# Designing a minibinder against a staphylococcal oxidoreductase

The target is an NAD(P)-dependent oxidoreductase from Staphylococcus, possibly a single domain of the protein.

Target sequence: MGFSTQLSEFLFAFILDDYKQLKEVYKEQEQQVYNSKRTTQSIENQVILFLGTGVIAKRAAQVAKVFGMKTIGINTSGRKVDQFDQTFLLRERATIYQEADIIVNLLPETKETYHLLTSEDFKAMNAHTLFINIGRGTITKEDTIVSALKNKWIRKAYLDVFEKEPLNDNSELYDIDNVYLTSHITGNGENNKSKATDIFINNLKSFLNKKPLIENLVDIDKGY

Starting binder, a 63-residue design with three helices: SEMEKKVAYGKEFLEGQAEFADFYNLPNSNPLVRKLIPLIKEAIEAKTPEEFERILNQMRALL

In silico complex, binder last:
């Protein structure tokens, strides 16, 4: 099982936890409340916007399509990517925010993505938007996401990554009621840091020493 | 065009490698990976197949 599969699983665990109100259901169990009148929302026909169209985002977009979701991707070149119904440039991201029910950050940390999302980004999102960050925490300042959540510019967030890790014991995030935090665990499958280095080096060596055959496909990103 | 297809597939592989390395923050703790990542990014942006192959040769020299 690859790391893109594991992150995709966590992504949909977060989405379905929210849409099916599982935390509220289990809180009712703890309170001995029987509530057969609870209704939940389907993710079918919801619009999911991926910030980043790399290997993880491609896998997650495939899963989203199976659920009947509409998929939009943001990348640096605006290039079309088969797994997404539409793609846009980073600078065009605000033009599409109002269409997104779910926004997922999977952008790597670069000079261009460091603190990319400002208060203006979150203000331009829909108030019902679910924001999920399983990419890098440096995409936004902590104070920015704290403000977005407190002011309800977005409905809710799931954060697995933080601007500074480990998350400070005194972080305001621990006290906000519309955010859910995990401790950078979405990639904690069978890979660890030392094992990840060997995997990287061995895959790169294999690539550099293999010659693509007459076959027209390279199976690297589609050959799960 | 056959060469262009091979370069495009190679670039896609290298993009995945960069994403993997970033996810695990490999350059932070590994000097070899720190040297390889700039070359990978340069290869992704290569304008010609010749430039692409030249950069791959630089990676081979490090490994």
């Amino acid at each position: 099982m690859g790391f893109s599969t594991q992150l995709s699983e966590f992504l949909f665990a977060f989405i379905l936890d929210d849409y099916k109100q599982l935390k509220e259901v289990y809180k009712e169990q703890e309170q001995q409340v029987y509530n057969s009148k609870r209704t939940t929302q389907s993710i079918e026909n919801q619009v999911i916007l991926f910030l980043g169209t790399g290997v993880i985002a491609k896998r997650a977009a495939q899963v989203a399509k199976v659920f009947g979701m509409k998929t939009i991707g943001i990348n640096t070149s605006g290039r079309k990517v088969d797994q997404f119904d539409q793609t846009f440039l980073l600078r065009e991201r605000a033009t599409i925010y109002q269409e997104a029910d779910i926004i997922v950050n999977l952008l790597p940390e670069t000079k261009e993505t460091y603190h990319l999302l400002t208060s203006e980004d979150f203000k331009a999102m829909n108030a019902h938007t679910l924001f999920i960050n399983i990419g890098r925490g440096t995409i936004t300042k902590e104070d920015t996401i704290v403000s977005a959540l407190k002011n309800k510019w977005i409905r809710k967030a799931y954060l697995d990554v933080f601007e500074k890790e480990p998350l400070n014991d005194n972080s305001e995030l621990y006290d906000i009621d519309n955010v859910y935090l995990t401790s950078h665990i979405t990639g904690n499958g069978e890979n660890n840091k030392s094992k990840a280095t060997d995997i990287f080096i061995n895959n790169l060596k294999s690539f550099l020493n293999k010659k693509p055959l007459i076959e027209n496909l390279v199976d690297i990103d589609k050959g799960y | 065009s056959e060469m262009e297809k091979k370069v495009a597939y190679g670039k896609e592989f290298l993009e995945g490698q960069a994403e993997f390395a970033d996810f695990y923050n490999l350059p932070n703790s590994n000097p070899l990976v720190r040297k390889l990542i700039p070359l990978i990014k340069e290869a992704i942006e290569a304008k010609t197949p010749e430039e692409f192959e030249r950069i791959l040769n630089q990676m081979r020299a490090l490994l």

The site centres on a target helix carrying Ala196, Phe200, Leu204, Phe207 and Leu208. It extends to Phe3, the Gly54 to Ile56 segment, and loops containing Pro108, Arg136 and Gly187. Every structure and binding outcome here is a computer prediction, not a measurement.

Each variant is built on and compared with the current lead, initially the starting binder. Mutated residues always belong to the binder.

## Lys6 to Glu, Tyr9 to Phe, Ala21 to Lys and Ile37 to Leu

The predicted effect of these four mutations on binding is negative. In the lead, Ala21 in helix 1 and Ile37 in helix 2 touch target Phe200, while Lys6 and Tyr9 have no lasting contacts. Lysine may crowd the space alanine occupies, but the variant cannot be placed reliably and no mutation can be singled out.

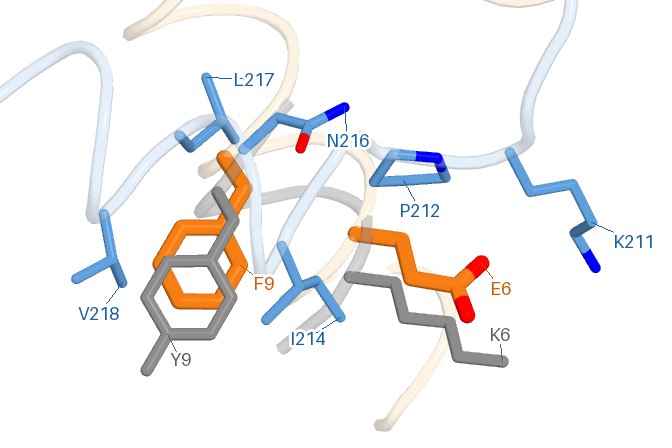
Lys6 to Glu and Tyr9 to Phe near target Pro212, Ile214 and Leu217, with old side chains gray, new ones orange and target residues blue. The close-ups each come from a single predicted structure, whose polar contacts are dashed; the discussion ignores those that don't recur across predictions.

## Asp22 to Glu

With Glu22 in place, the target is predicted to be engaged about as well as by the current lead. Asp22, in helix 1, rests against target Pro108 and holds Arg136 through a salt bridge and a backbone hydrogen bond. The longer glutamate only grazes both, so those contacts appear dispensable. The lead keeps aspartate.

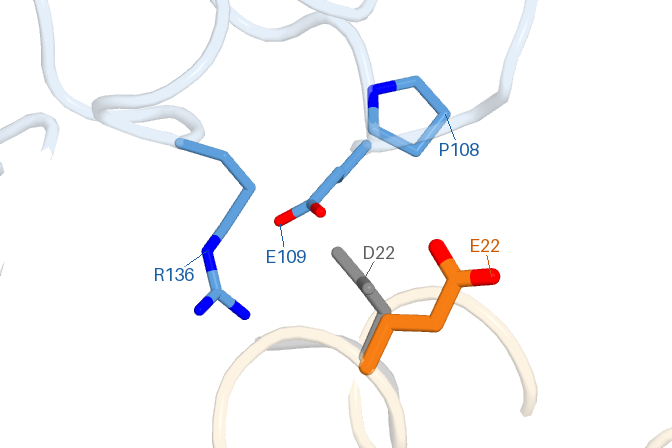
Asp22 to Glu beside target Pro108, Glu109 and Arg136.

## Phe23 to Arg

What Arg23 does to predicted binding is essentially nothing. Phe23, in helix 1, lies against target Phe3, Leu7 and Gly187, whereas arginine finds no stable partner. The binder shifts, and its Glu19 loses hydrogen bonds to the target backbone. The contacts do not explain why this costs so little, and the lead is unchanged.

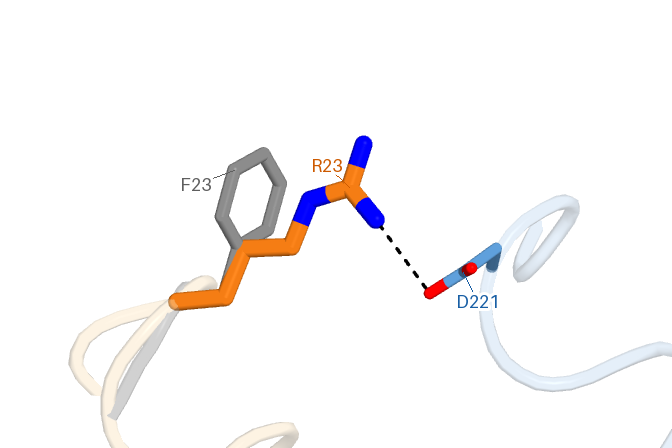
Phe23 to Arg with target Asp221, the old binder superimposed on the new pose.

## Glu19 to Trp, Asn25 to Gln, Leu26 to Tyr and Asn30 to Leu

Computed for this set: weaker binding to the target. Glu19, in helix 1, hydrogen-bonds to the backbone of target Val55 and Ile56, and loop residue Leu26 covers target Ala196, Thr197 and Phe200. Both asparagines are peripheral. The bulky aromatic replacements may not fit, though the variant's position is too uncertain to tell.

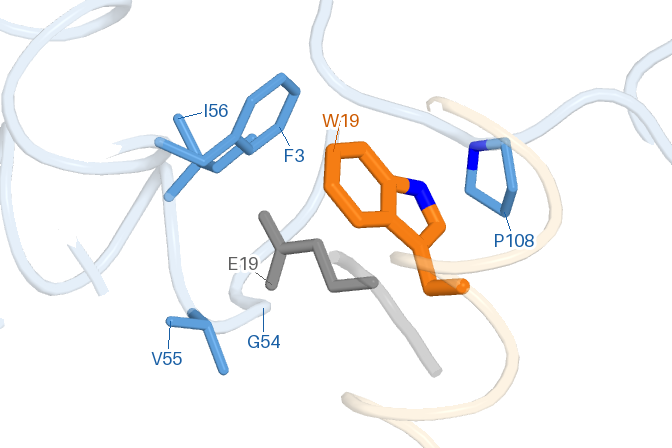
Glu19 to Trp near target Gly54, Val55 and Ile56.

## Glu19 to Leu and Asp22 to Leu

The modelled effect of the two leucines on binding is negative. Leu19 touches target Ile56 and Leu22 touches target Arg136, but the acids' hydrogen bonds and salt bridge are gone. Binder Tyr24 also loses its bond to target Gly187, while binder Glu12 gains a salt bridge to target Arg79. Since Glu22 gives up its contacts harmlessly, Glu19 is the likelier loss, although it is never tested alone.

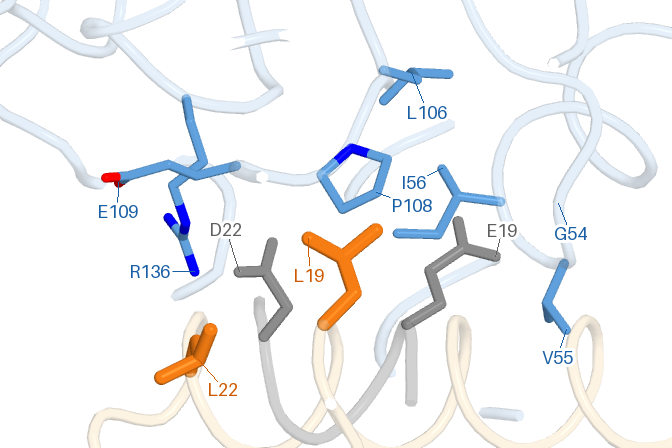
Glu19 to Leu and Asp22 to Leu near target Val55, Ile56, Pro108 and Arg136.

## Glu12 to Arg, Glu19 to Trp, Phe20 to Met and Ala21 to Val

With these helix 1 mutations in place, the target is predicted to be engaged less well than by the current lead. No dependable complex emerges. Arg12 reverses the charge that pairs with target Lys58, and Trp19 again removes a carboxylate. Met20 takes away a ring seated among target Phe3, Ala196, Ile199 and Phe200, while Val21 adds bulk beside Phe200. Any could contribute.

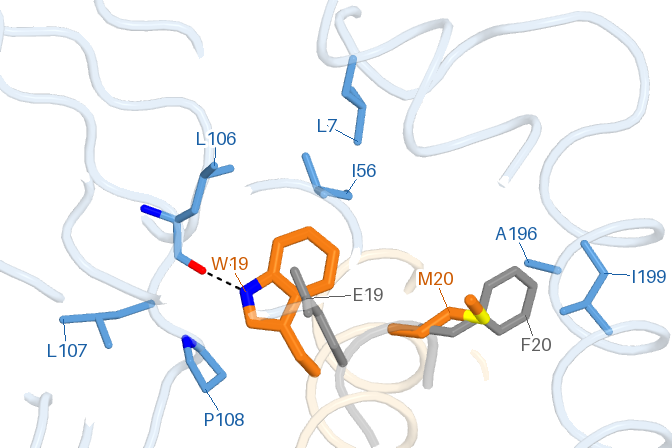
Glu19 to Trp and Phe20 to Met near target Ile56, Pro108, Ala196 and Ile199.

## Glu2 to Gln, Phe20 to Trp, Leu26 to Lys and Leu63 to Val

What this variant does to predicted binding is reduce it. Glu2 has no steady partner, but the other three residues make hydrophobic contacts, including terminal Leu63 with target Ile201, Leu204 and Lys205. Tryptophan may overfill the Phe20 site, lysine brings charge to a largely nonpolar patch, and valine has less reach. Without a trustworthy pose, these remain guesses.

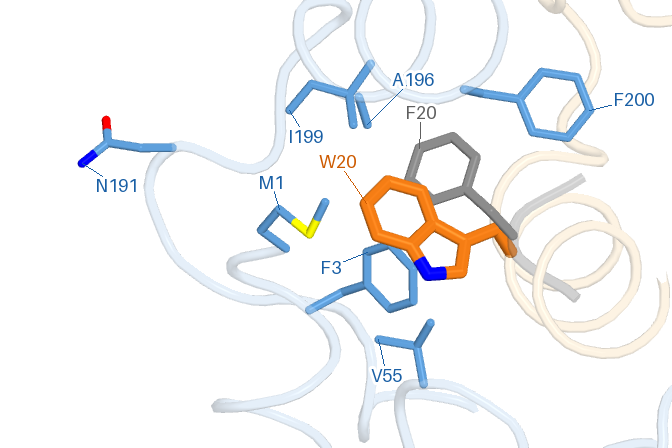
Phe20 to Trp near target Phe3, Ala196, Ile199 and Phe200.

## Gly10 to Ile, Glu12 to Pro, Phe20 to Leu and Leu32 to Ser

Computed for these mutations: much weaker binding, with no settled position on the target. Proline can disrupt helix 1, and isoleucine adds bulk where Gly10 skims target Phe207. Leu20 is smaller than the ring it replaces, and Ser32 removes a hydrophobic contact between helix 2 and target Ile201. Both fold and interface may suffer.

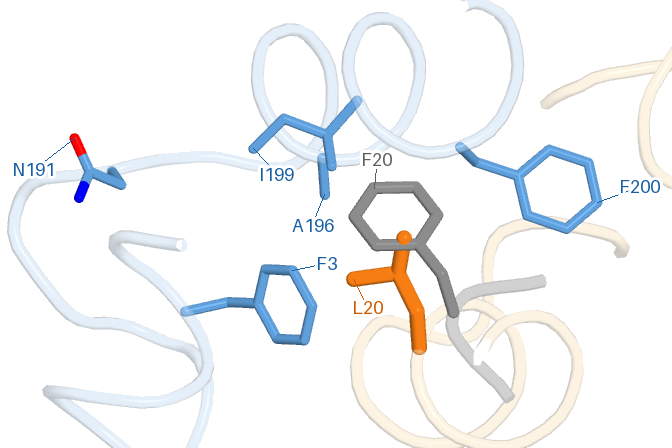
Phe20 to Leu near target Phe3, Ala196, Ile199 and Phe200.

## Gln17 to Phe

The predicted effect of Phe17 on binding is neutral. Gln17, in helix 1, touches target Phe200 and hydrogen-bonds to its backbone. Phenylalanine trades that bond for wider contact, adding target Asn203, Leu204 and Phe207. However, the binder shifts, its Phe13 leaves Asn203 and Leu204, and its Tyr24 loses the bond to target Gly187. Gains and losses seem to cancel, and glutamine stays.

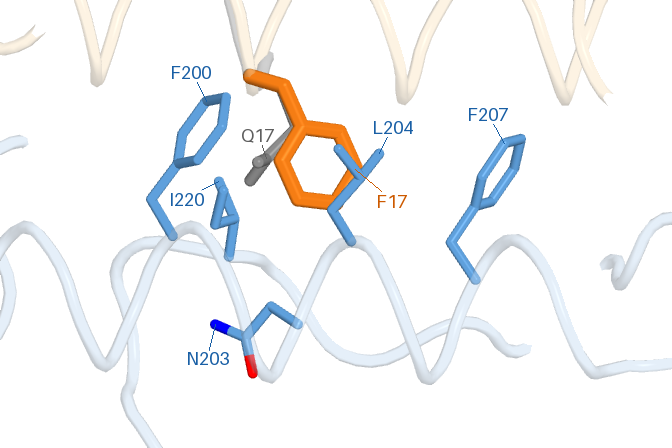
Gln17 to Phe beside target Phe200, Asn203, Leu204 and Phe207.

## Asn28 to His and Arg60 to Met

With this pair in place, the target is expected to be engaged about as well as by the current lead. Loop position 28 makes no lasting contact either way. In helix 3, methionine keeps Arg60's contact with target Leu208 but loses the hydrogen bond to its backbone, which apparently matters little. Neither mutation is kept.

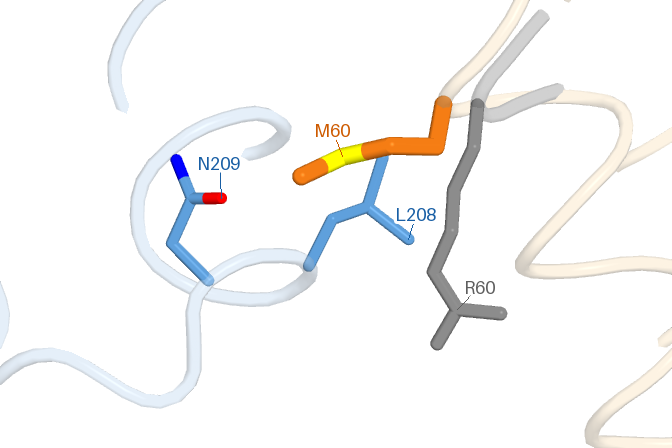
Arg60 to Met beside target Leu208 and Asn209.

## Glu12 to Asn, Leu14 to Ser, Phe20 to Asn and Asn30 to Met

What this combination does to predicted binding is reduce it sharply. Small polar residues replace Leu14, which meets target Phe207, and Phe20, which meets target Phe3 and Phe200. Asn12 also removes the charge facing target Lys58. Lost hydrophobic contact is a plausible cause, but the variant's placement is unreliable and the mutations cannot be separated.

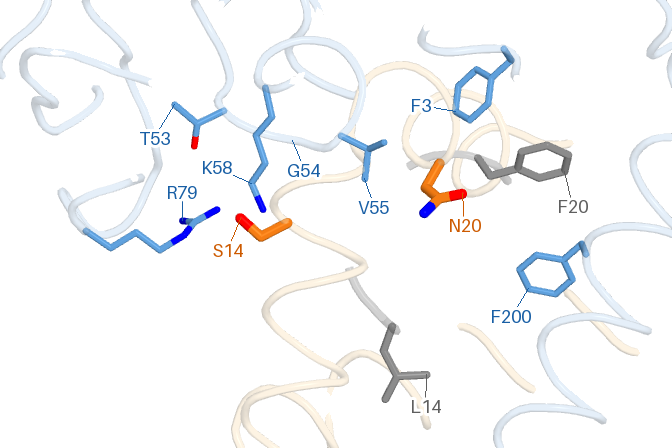
Phe20 to Asn and Leu14 to Ser, superimposed on the earlier pose, with target Phe3, Val55, Lys58 and Phe200.

## Phe13 to Ile

Computed for Ile13: essentially unaltered binding. Phe13, in helix 1, touches target Asn203, Leu204 and Phe207. Isoleucine retains Phe207 and reaches target Ile220, while binder Ile40 picks up Leu204. A ring seems unnecessary here, though the lead retains it.

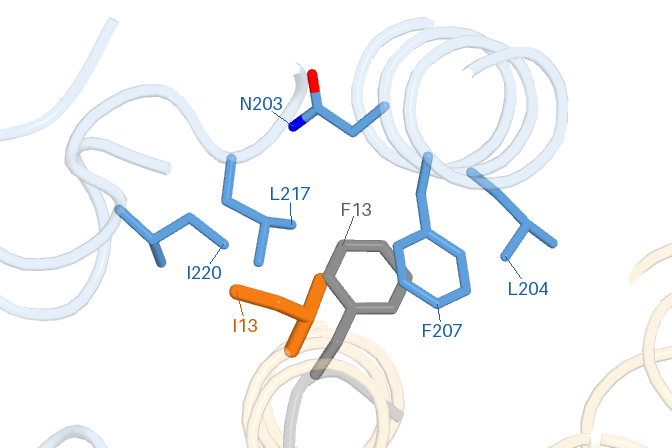
Phe13 to Ile near target Leu204, Phe207 and Ile220.

## Gly16 to Phe and Asn25 to Lys

The modelled effect of this pair on binding is neutral. Gly16, in helix 1, only brushes target Val55, whereas phenylalanine contacts it along with target Phe3 and Asp221. Lys25 forms a salt bridge with target Glu165 but sits against the like charge of target Arg136. Repulsion may offset the added contacts, and neither mutation is adopted.

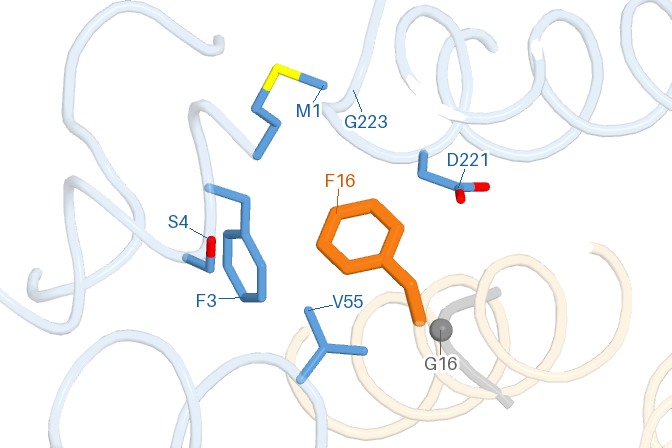
Gly16 to Phe near target Phe3, Val55 and Asp221.

## Asn25 to Gly and Asn30 to Asp

With these loop mutations in place, the target is predicted to be engaged better than by the current lead. Gly25 gives up a glancing contact with target Arg136, while Asp30 sits more firmly against target Thr197 than asparagine does. Binder Tyr24 gains a hydrogen bond to target Asn188, and binder Met3 reaches target Leu217. Glycine may let the loop settle more easily, but neither mutation is isolated. Both carry forward in the new lead.

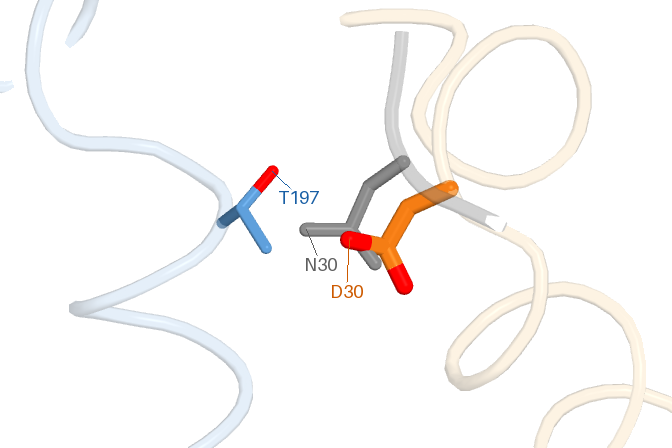
Asn30 to Asp beside target Thr197.

## Leu26 to Gln

What Gln26 does to predicted binding is reduce it greatly. Leucine covers target Ala196, Thr197 and Phe200, whereas glutamine merely skims Thr197. The binder shifts, with its Glu19 losing packing against target Val55 and its Asp22 leaving target Pro108. The polar amide seems ill suited to this patch, suggesting that Leu26 anchors the loop.

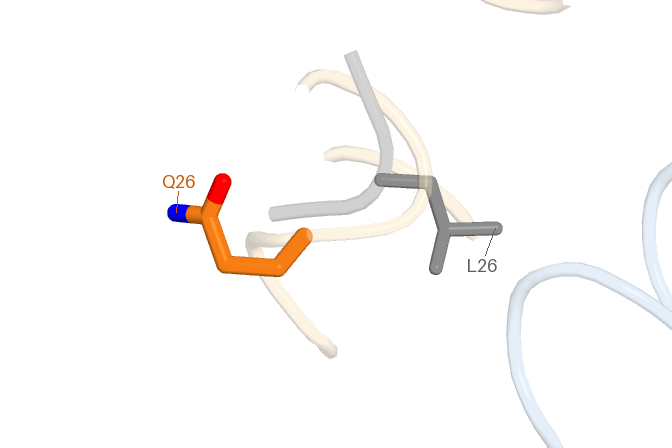
Leu26 to Gln, with the old binder superimposed on the new pose.

## Leu26 to Met

Computed for Met26: weaker binding to the target. Methionine touches the same target residues as leucine, yet binder Asp22 loses target Pro108, binder Phe23 loses target Phe3, and binder Met3 loses target Leu217. The penalty is smaller than with glutamine, suggesting that hydrophobicity helps and that leucine's branched shape matters too. Leu26 stays.

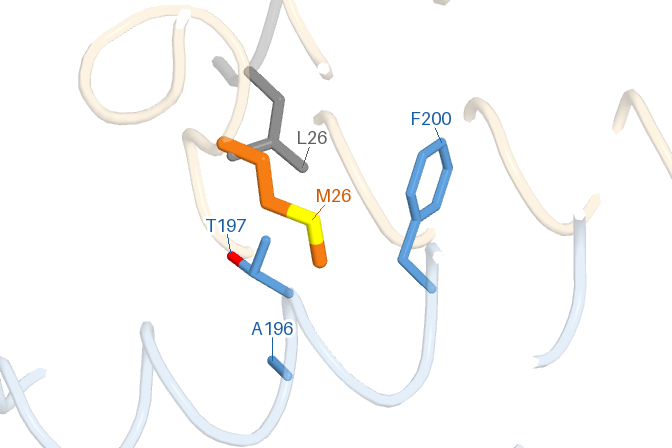
Leu26 to Met against target Ala196, Thr197 and Phe200.

## Phe23 to Tyr

The predicted effect of Tyr23 on binding is positive. Tyrosine keeps the ring's contacts with target Phe3, His184 and Gly187, though not Leu7. It adds hydrogen bonds to target Asp160 and Thr186, and to the backbone of Thr186 and Gly187. The hydroxyl probably satisfies polar groups that neither phenylalanine nor arginine engages. This variant becomes the current lead.

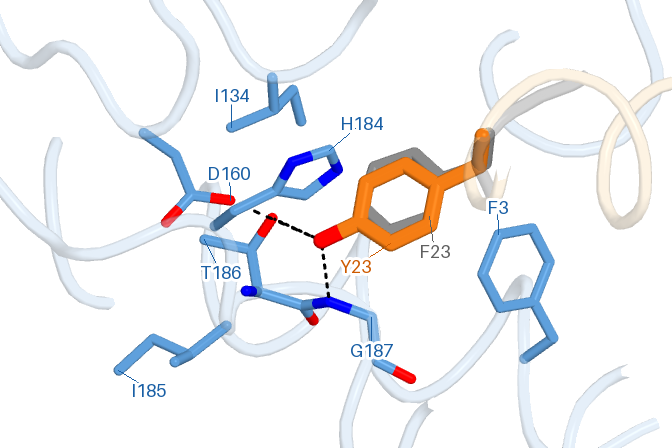
Phe23 to Tyr among target Phe3, Asp160, His184, Thr186 and Gly187.

## Lys6 to Glu, Gln17 to Leu, Asn28 to Asp and Ile37 to Met

With these four in place, the target is predicted to be engaged better than by the current lead. Gln17 by now only touches target Phe200, and leucine extends that contact to target Leu204, although binder Phe13 loses it. Met37 keeps isoleucine's contact with Phe200, and position 6 moves from target Leu213 to Pro212. Asp28 lies near the like charge of target Glu109. Leu17 plausibly suits the nonpolar surface, but no mutation earns individual credit, and Glu6 also occurs in the first variant, with the opposite outcome. All four are kept.

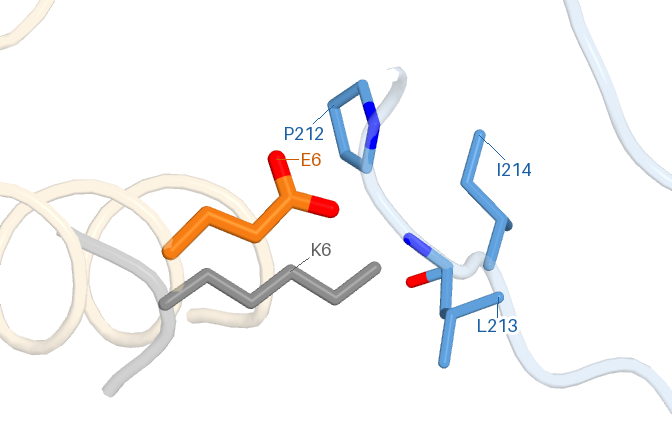
Lys6 to Glu near target Pro212, Leu213 and Ile214.

## The resulting design

The best design overall carries Glu6, Leu17, Tyr23, Gly25, Asp28, Asp30 and Met37. Its interface is modelled with confidence, and its predicted binding is far better than the starting binder's.

Final sequence: SEMEKEVAYGKEFLEGLAEFADYYGLPDSDPLVRKLMPLIKEAIEAKTPEEFERILNQMRALL

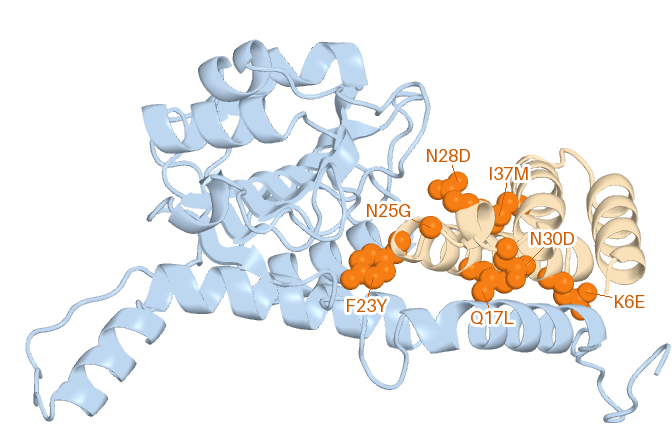
The final complex, with the target pale blue, the binder pale orange and side chains that differ from the start as orange spheres.

## What the target wants from a binder

The predictions favor hydrophobic coverage of the target's central helix. Binder Leu17, Phe20, Ala21, Leu26, Val33, Met37 and Ile40 surround target Phe200, while binder Phe13, Leu14, Leu36, Leu56, Met59 and Leu63 cover the stretch from target Leu204 to Leu208. The clearest requirement is leucine at 26, where even methionine falls short. Phenylalanine at 20 also looks worth keeping, although its replacements are only tested in combinations.

Beside this surface, the predictions favor polar groups with well-placed partners: tyrosine at 23 for target Asp160 and Thr186, and probably glutamate at 19 for the backbone of target Val55 and Ile56. Gly25 and Asp30 are favored as a pair, while positions 13, 22 and 60 tolerate the Ile, Glu and Met tried there.

The predictions argue against polar residues at 26, against replacing both acids at 19 and 22 with leucine, and against changing several core contacts at once. Extra bulk, such as phenylalanine at 17, can add contacts without any predicted gain in binding.